Biochemist: The target is the DNA/RNA-binding protein Alba-like domain-containing protein from Candida auris.

Its sequence is: MPSGTERLAEILKEENDVFVTESRELYVDVSDALKLPPKMEASLVHVSRNTPSQRLVEKSIKTLNNENGILLTARGNEVKKLVAVIEQIKQQGPKKLRQLNRISIQPSLINPSYNAKHSIPNIQAFYGDEITTTSTEIALTKEIKGHKVYDVPAMSVLLLKSSVEVPYSKFSDWTFQ

The starting minibinder is: MRRVYDEEEGNEIEQIPVKLIDKNGKPYIKVVFLIPMKQPDGSIKVVYVSSVDPALLNMSPKELIAYQRRAVAAQ

Predicted starting complex, target first:
Amino acid sequence: MPSGTERLAEILKEENDVFVTESRELYVDVSDALKLPPKMEASLVHVSRNTPSQRLVEKSIKTLNNENGILLTARGNEVKKLVAVIEQIKQQGPKKLRQLNRISIQPSLINPSYNAKHSIPNIQAFYGDEITTTSTEIALTKEIKGHKVYDVPAMSVLLLKSSVEVPYSKFSDWTFQ
Amino acid sequence: MRRVYDEEEGNEIEQIPVKLIDKNGKPYIKVVFLIPMKQPDGSIKVVYVSSVDPALLNMSPKELIAYQRRAVAAQ
């Protein structure tokens, strides 16, 4: 029987796996719309907590030396890291890149404050005042059924060489700079 | 597409300072603003704005939104 800490880690993993799948689907749609050869392993960068920013920047610049575009994605607390990585790529890498951004809100069962420090929060705080200190089974049931849903950001960034033609009608949900 | 709760949640501006190094090896700060901009159809798009201009750092969220709307209108 998994502990409350193991249960929260499982939920977080499931949400991250869904986001990775969504990022891959977005990459396919974007590369098709831009008529770019699909090079997902090189040209889709998922910004995770555990990957150092320097490695992400180096990978991205290496990709941009060989490809005309790269898609970078992040969710939740990693959005700030993505922004830092984007600015570092633009400073250290090829010049005259175009940047397209898509930022949305996604539901999460995990309180972002509890996830921010590499620890799994106390499950009672996650469920609020209705959780008693004496019943782990009640807490797990409320965690699964209809407990509080949090809004977390999801961010996707395309960095494109200037030679890429963008069919703007297909990118109406994106903002440009 | 993910749900959007309401306009009040979309009005908060994220200010993300990024430490960068100039050509001489000197560190400096570039601030990225993620600005929620309400569209005519009522939807919200978040605009990515970066600046080293310290005047932007002193603006309230309301002032930043007004500033961005003027910049778009001037194009």

Structural biologist: However plausible they seem, the structures and binding effects here are all computed, not measured.

Biochemist: What does S50L do to the binder?

Structural biologist: S50, on strand 4, only grazes the target's E87. With leucine there, the design is predicted to bind worse. L50 rests against E87 and binder K19 gains a backbone hydrogen bond to target Q88, but binder K30 loses its salt bridge with E87. Perhaps the larger, nonpolar side chain disturbs that charge pair. The starting sequence remains our template, the best design so far.

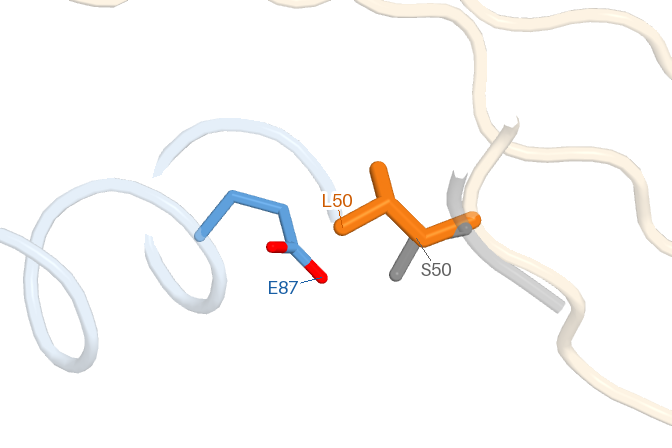
S50L beside target E87, with the old side chain in gray, the new one in orange and the target in blue. Throughout, dashed lines are the polar contacts of just the one model drawn; the text counts only contacts that most of the models share.

Biochemist: How about R2Q?

Structural biologist: R2, on strand 1, has no lasting contact with the target, and predicted affinity is about the same after the substitution. The binder shifts position, but glutamine finds no steady partner either. The template keeps R2.

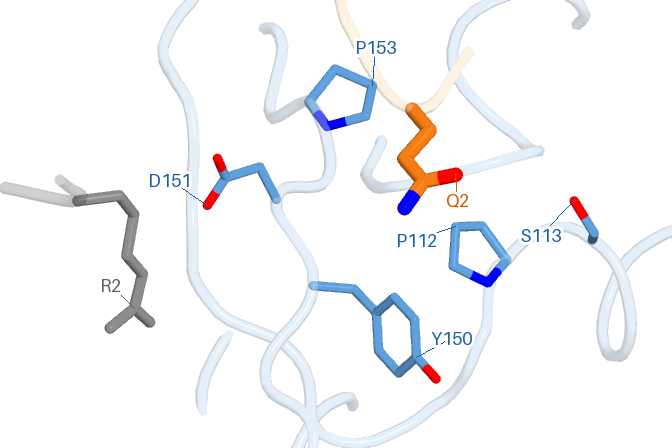
R2Q, with the old binder superimposed on the new pose, near target P112, S113, Y150, D151 and P153.

Biochemist: And I21S, on strand 2?

Structural biologist: I21 makes a backbone hydrogen bond to target Q91. Serine is expected to make little difference. The bond persists, probably because it doesn't depend on the side chain, and the template is unchanged.

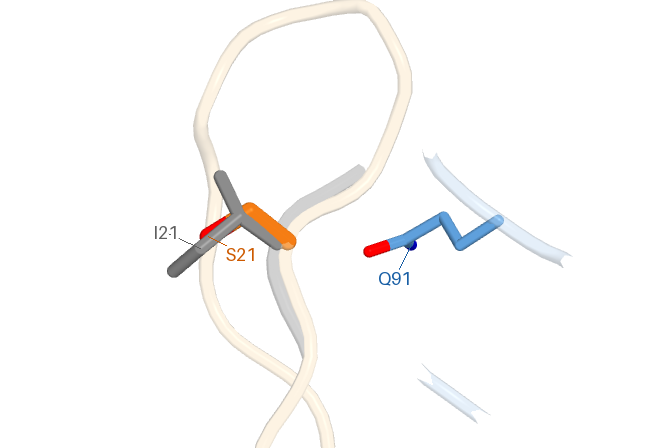
I21S next to target Q91.

Biochemist: What happens with I44N?

Structural biologist: I44 sits on strand 4 without consistently touching the target. This design is predicted to bind better. N44 just brushes target I103 and I105, but the binder settles differently: its L34 leaves I103 for target V83 and M155, and its V46 picks up target N101. The gain may come from that repacking more than from asparagine's own contacts. This becomes the template.

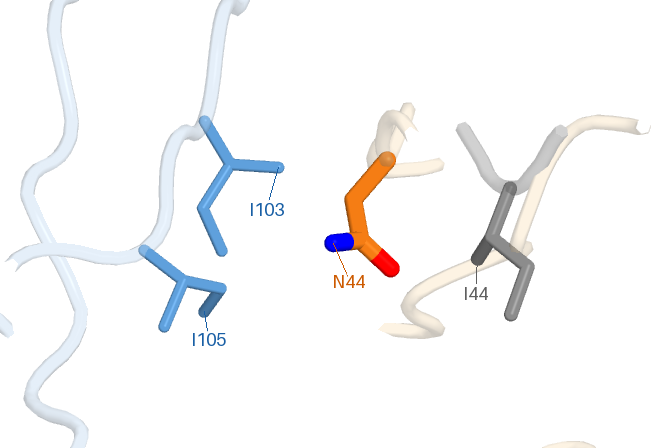
I44N with target I103 and I105.

Biochemist: What about E14F on that template?

Structural biologist: E14, on strand 2, has no stable partner on the target. Predicted affinity increases with phenylalanine. The ring lies against target P153, and proline's nonpolar ring plausibly suits an aromatic neighbor better than a carboxylate. Binder R3 also gains a hydrogen bond to the backbone of target D151, while binder V18 and P36 reach target V83 and I103, respectively. Packing is lost between binder K45 and target T175, and between binder Y48 and target Q99. The template now carries E14F/I44N.

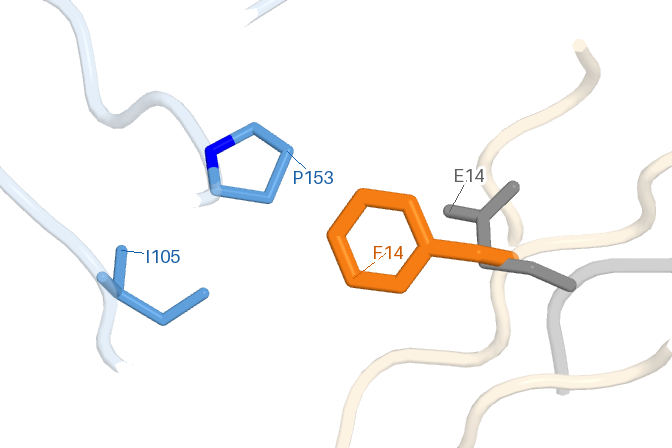
E14F with target I105 and P153.

Biochemist: V32L adds a carbon. How does it fare?

Structural biologist: V32, on strand 3, nestles against V83 and E87 on a target helix. The leucine design is expected to be a far weaker binder. It can't be placed reliably on the target, so there are no new contacts to interpret. My guess is that the space fits compact valine but not the longer leucine. V32 stays.

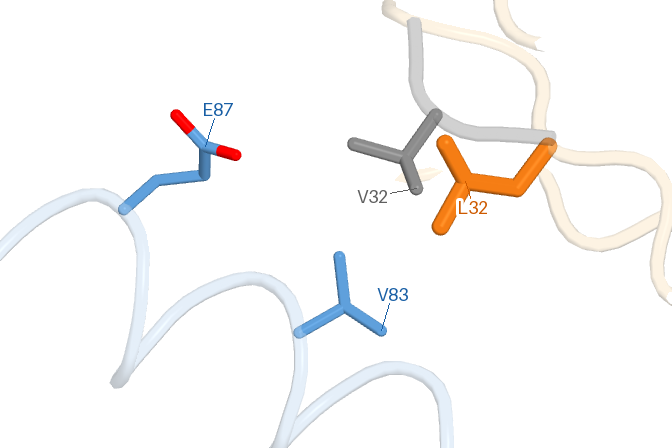
V32L alongside target V83 and E87.

Biochemist: What does Y5R do?

Structural biologist: Y5, on strand 1, makes no sustained contact with the target. The substitution is predicted to impair binding. Arginine doesn't engage the target either. Elsewhere, binder K45 regains target T175, while binder P36 loses target I103 and binder V46 loses target R102. The effect looks indirect, and the contacts don't show how it arises. The template retains Y5.

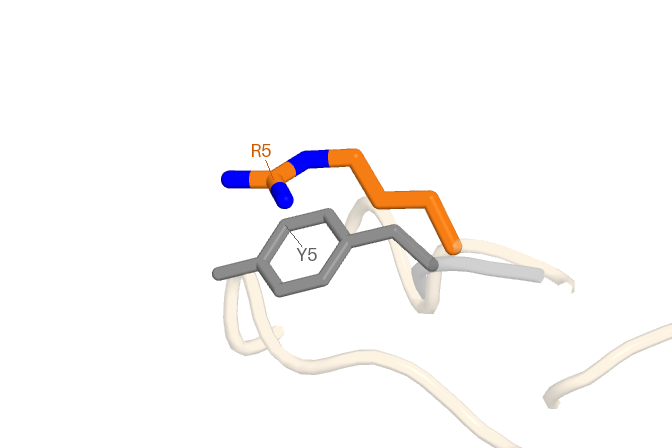
Y5R, with no target residue near enough to draw.

Biochemist: What if binder position 21 takes a charge, with I21K?

Structural biologist: In this template, I21 only skims target Q91. Predicted affinity hardly moves. K21 makes a backbone hydrogen bond to Q91, as serine does, so the charge seems to add nothing. It isn't adopted.

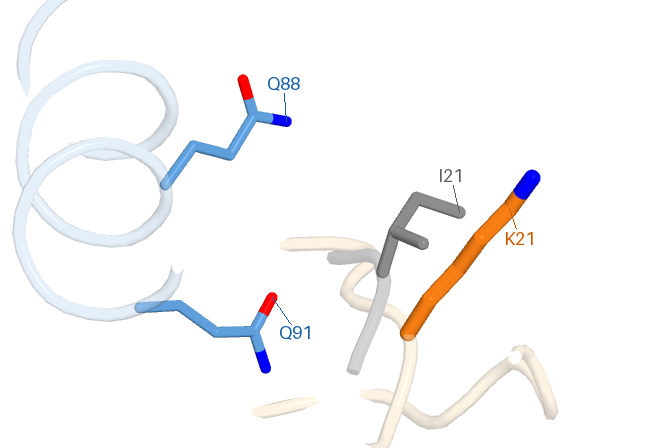
I21K near target Q88 and Q91.

Biochemist: And Y48G?

Structural biologist: Y48, on strand 4, lies against target V83, E87, N101, M155 and Q177, and hydrogen-bonds to E87. Predicted affinity decreases sharply with glycine. None of those contacts holds, and removing the side chain presumably leaves a gap between the target's helix and sheet. The template keeps its tyrosine.

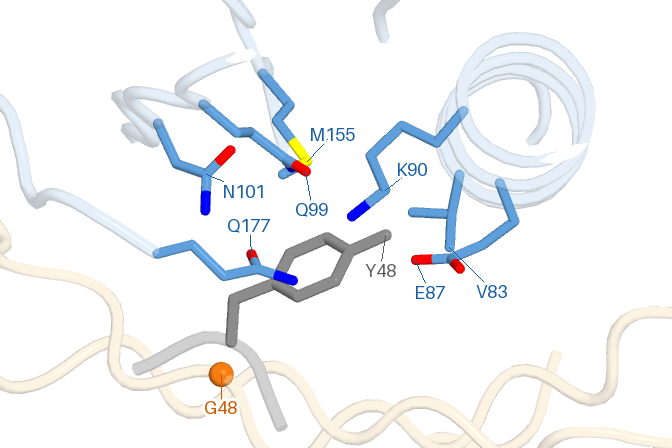
Y48G among target V83, E87, N101, M155 and Q177.

Biochemist: How does Y48H compare with the template?

Structural biologist: It replaces the same tyrosine, with its broad packing and bond to target E87, and is predicted to bind far worse. Histidine touches and hydrogen-bonds to target Q177 but loses the other partners. The smaller, more polar ring probably can't span the site, so it is set aside.

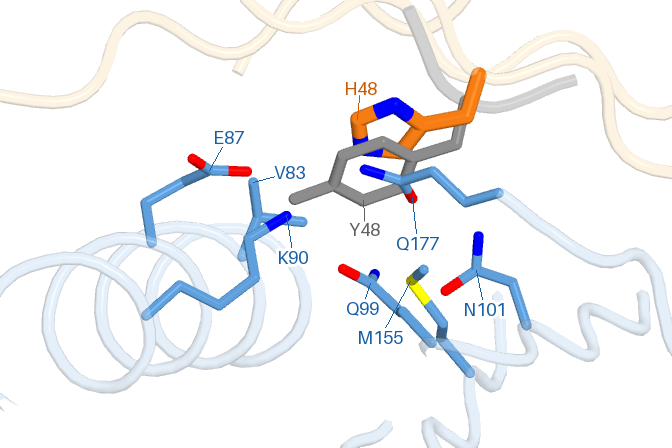
Y48H surrounded by target V83, E87, N101, M155 and Q177.

Biochemist: Back on strand 1, what about R3H?

Structural biologist: R3 hydrogen-bonds to the backbone of target D151. Histidine is expected to hurt binding. It forms no lasting contact, the binder shifts, and binder V18 comes away from target V83. Arginine's length is probably needed to reach that backbone, and R3 stays.

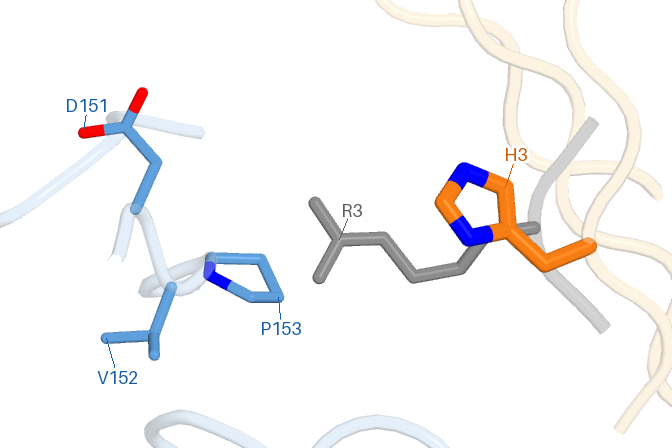
R3H beside target D151, V152 and P153.

Biochemist: Y48F removes a hydroxyl. What follows?

Structural biologist: That hydroxyl is the natural donor for Y48's bond to target E87, while the ring supplies packing. The substitution is predicted to impair binding severely. F48 still meets target V83, E87, M155 and Q177, but the hydrogen bond and the N101 contact disappear. Binder K30 and V46 also stop packing against target E87 and R102, respectively, although binder N44 gains a hydrogen bond to the backbone of target I103. Taken with glycine and histidine, this suggests the site needs both tyrosine's reach and its polar tip. Y48 remains.

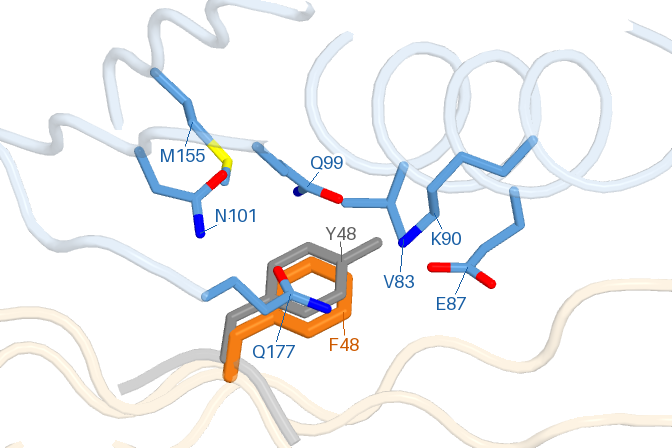
Y48F amid target V83, E87, N101, M155 and Q177.

Biochemist: What is the prediction for L34Y?

Structural biologist: L34, on strand 3, sits against the target's hydrophobic V83 and M155. With tyrosine, the design is expected to be a much weaker binder. No trustworthy bound arrangement emerges, so I can only suggest that the rigid, polar-tipped ring is too bulky for this patch. The template keeps leucine.

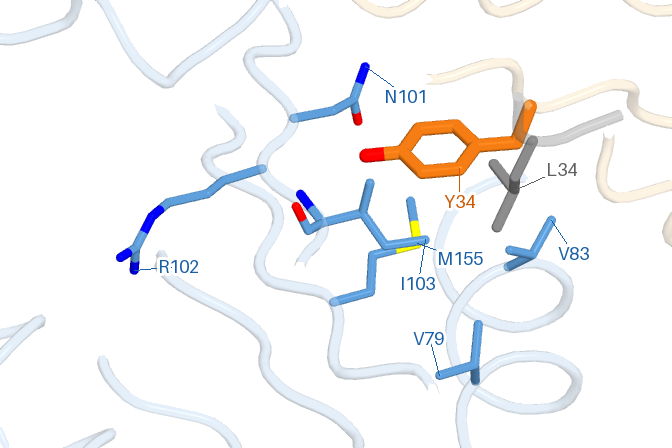
L34Y with target V79, V83, N101, R102, I103 and M155.

Biochemist: And F14M?

Structural biologist: F14 leans on target P153, and predicted affinity decreases when methionine replaces it. M14 still touches the proline, but binder R3 loses its bond to the backbone of target D151. That bond is also absent with glutamate at 14, so the aromatic ring may both cover the proline better and help position strand 1. F14 is retained.

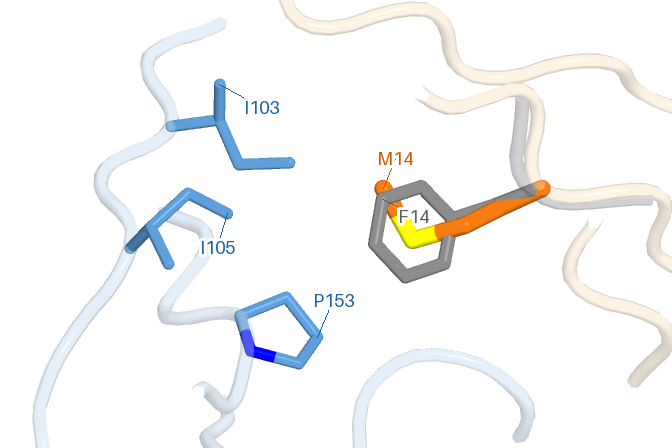
F14M near target I103, I105 and P153.

Biochemist: What comes of P36V?

Structural biologist: P36, on strand 3, contacts target I103. Valine is predicted to improve binding. It touches the same residue, so the contacts alone don't explain the gain. Valine generally suits strands better than proline and restores a backbone NH, which might steady the binder's sheet. The template becomes E14F/P36V/I44N.

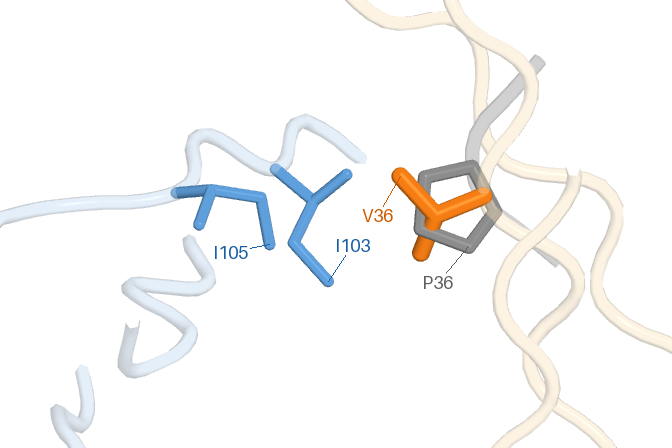
P36V beside target I103 and I105.

Biochemist: How does I21K behave in this template?

Structural biologist: Here I21 has its backbone hydrogen bond to target Q91. The lysine design is predicted to bind about equally well. It keeps the bond, again suggesting that the backbone does the work. The template stays as it is.

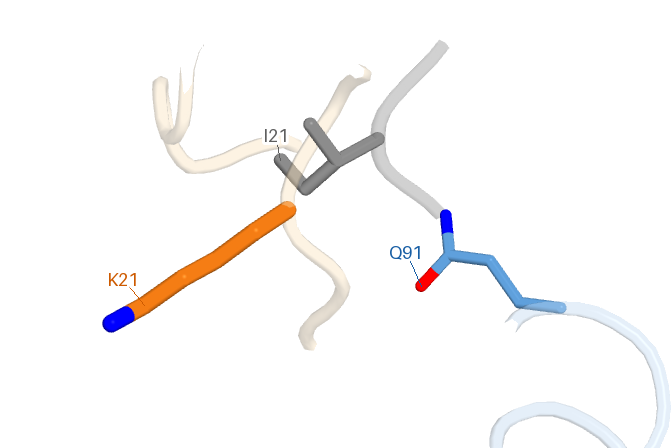
I21K alongside target Q91.

Biochemist: What about P27E?

Structural biologist: P27, on strand 3, has no regular contact with the target. Glutamate is expected neither to help nor to hurt. It finds no partner either, probably because the position is too far from the interface, and it isn't carried forward.

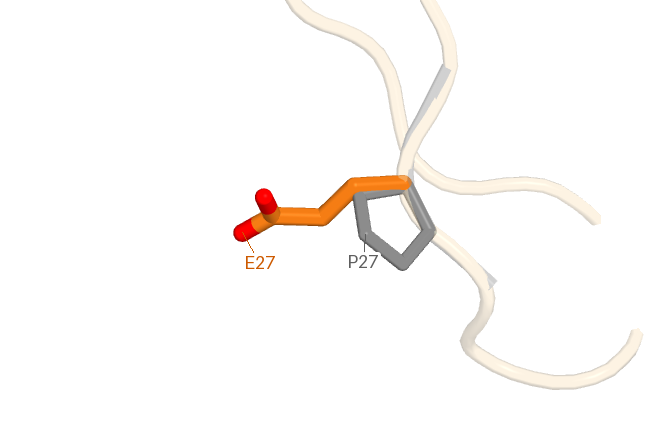
P27E, with the old binder overlaid on the new pose and no target residue close enough to show.

Biochemist: And V18A?

Structural biologist: V18, on strand 2, rests on A84 in the target's helix. Predicted affinity is essentially unchanged. Alanine still reaches A84, and binder I21 gains a backbone hydrogen bond to target Q88. A methyl group seems sufficient here, but without a clear gain the template keeps valine.

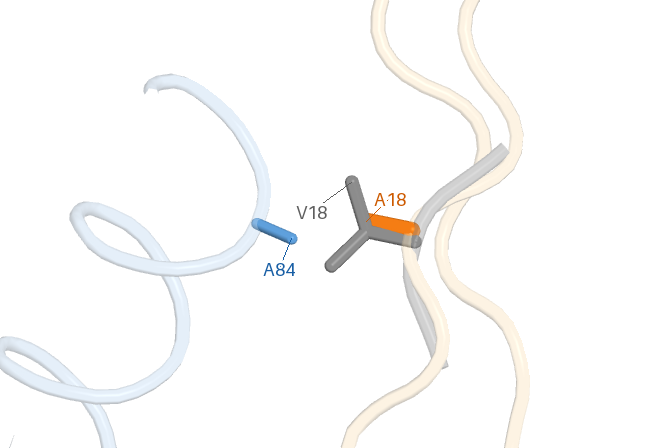
V18A at target A84, with the old binder superimposed on the new pose.

Biochemist: Which design is best overall?

Structural biologist: The one carrying E14F/P36V/I44N. It is predicted to bind far better than the starting design, and its interface is modelled with confidence.

Its sequence is: MRRVYDEEEGNEIFQIPVKLIDKNGKPYIKVVFLIVMKQPDGSNKVVYVSSVDPALLNMSPKELIAYQRRAVAAQ

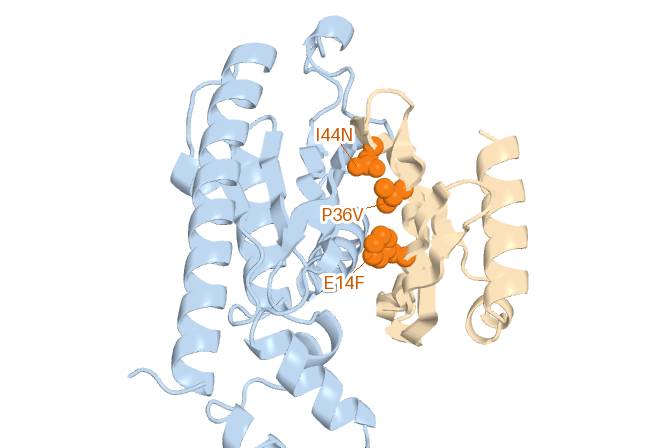
The whole final complex, with the target pale blue, the binder pale orange and the E14F/P36V/I44N side chains as orange spheres.

Biochemist: So what does this target want from a binder?

Structural biologist: The predictions favor a sheet that fits closely against the target's helix around V83 and E87 and its neighboring strands. At the center, the binder needs tyrosine at 48, for packing and a hydrogen bond to target E87, along with the aliphatic V32 and L34. Binder K30 adds a salt bridge to E87. Binder I16, L20 and Y28 line the helix and V46 meets the target's strands, though no substitution tests them.

Toward the edge, the predictions favor phenylalanine at binder position 14 against target P153, arginine at 3 reaching the backbone of target D151, and valine at 36 and asparagine at 44 beside target I103. Binder positions 2, 18, 21 and 27 tolerate the substitutions tried. The predictions argue most strongly against glycine, histidine or phenylalanine at 48 and against extra bulk at 32 or 34. They also disfavor leucine at 50, beside the salt bridge, and arginine at 5, even though that position makes no steady contact with the target.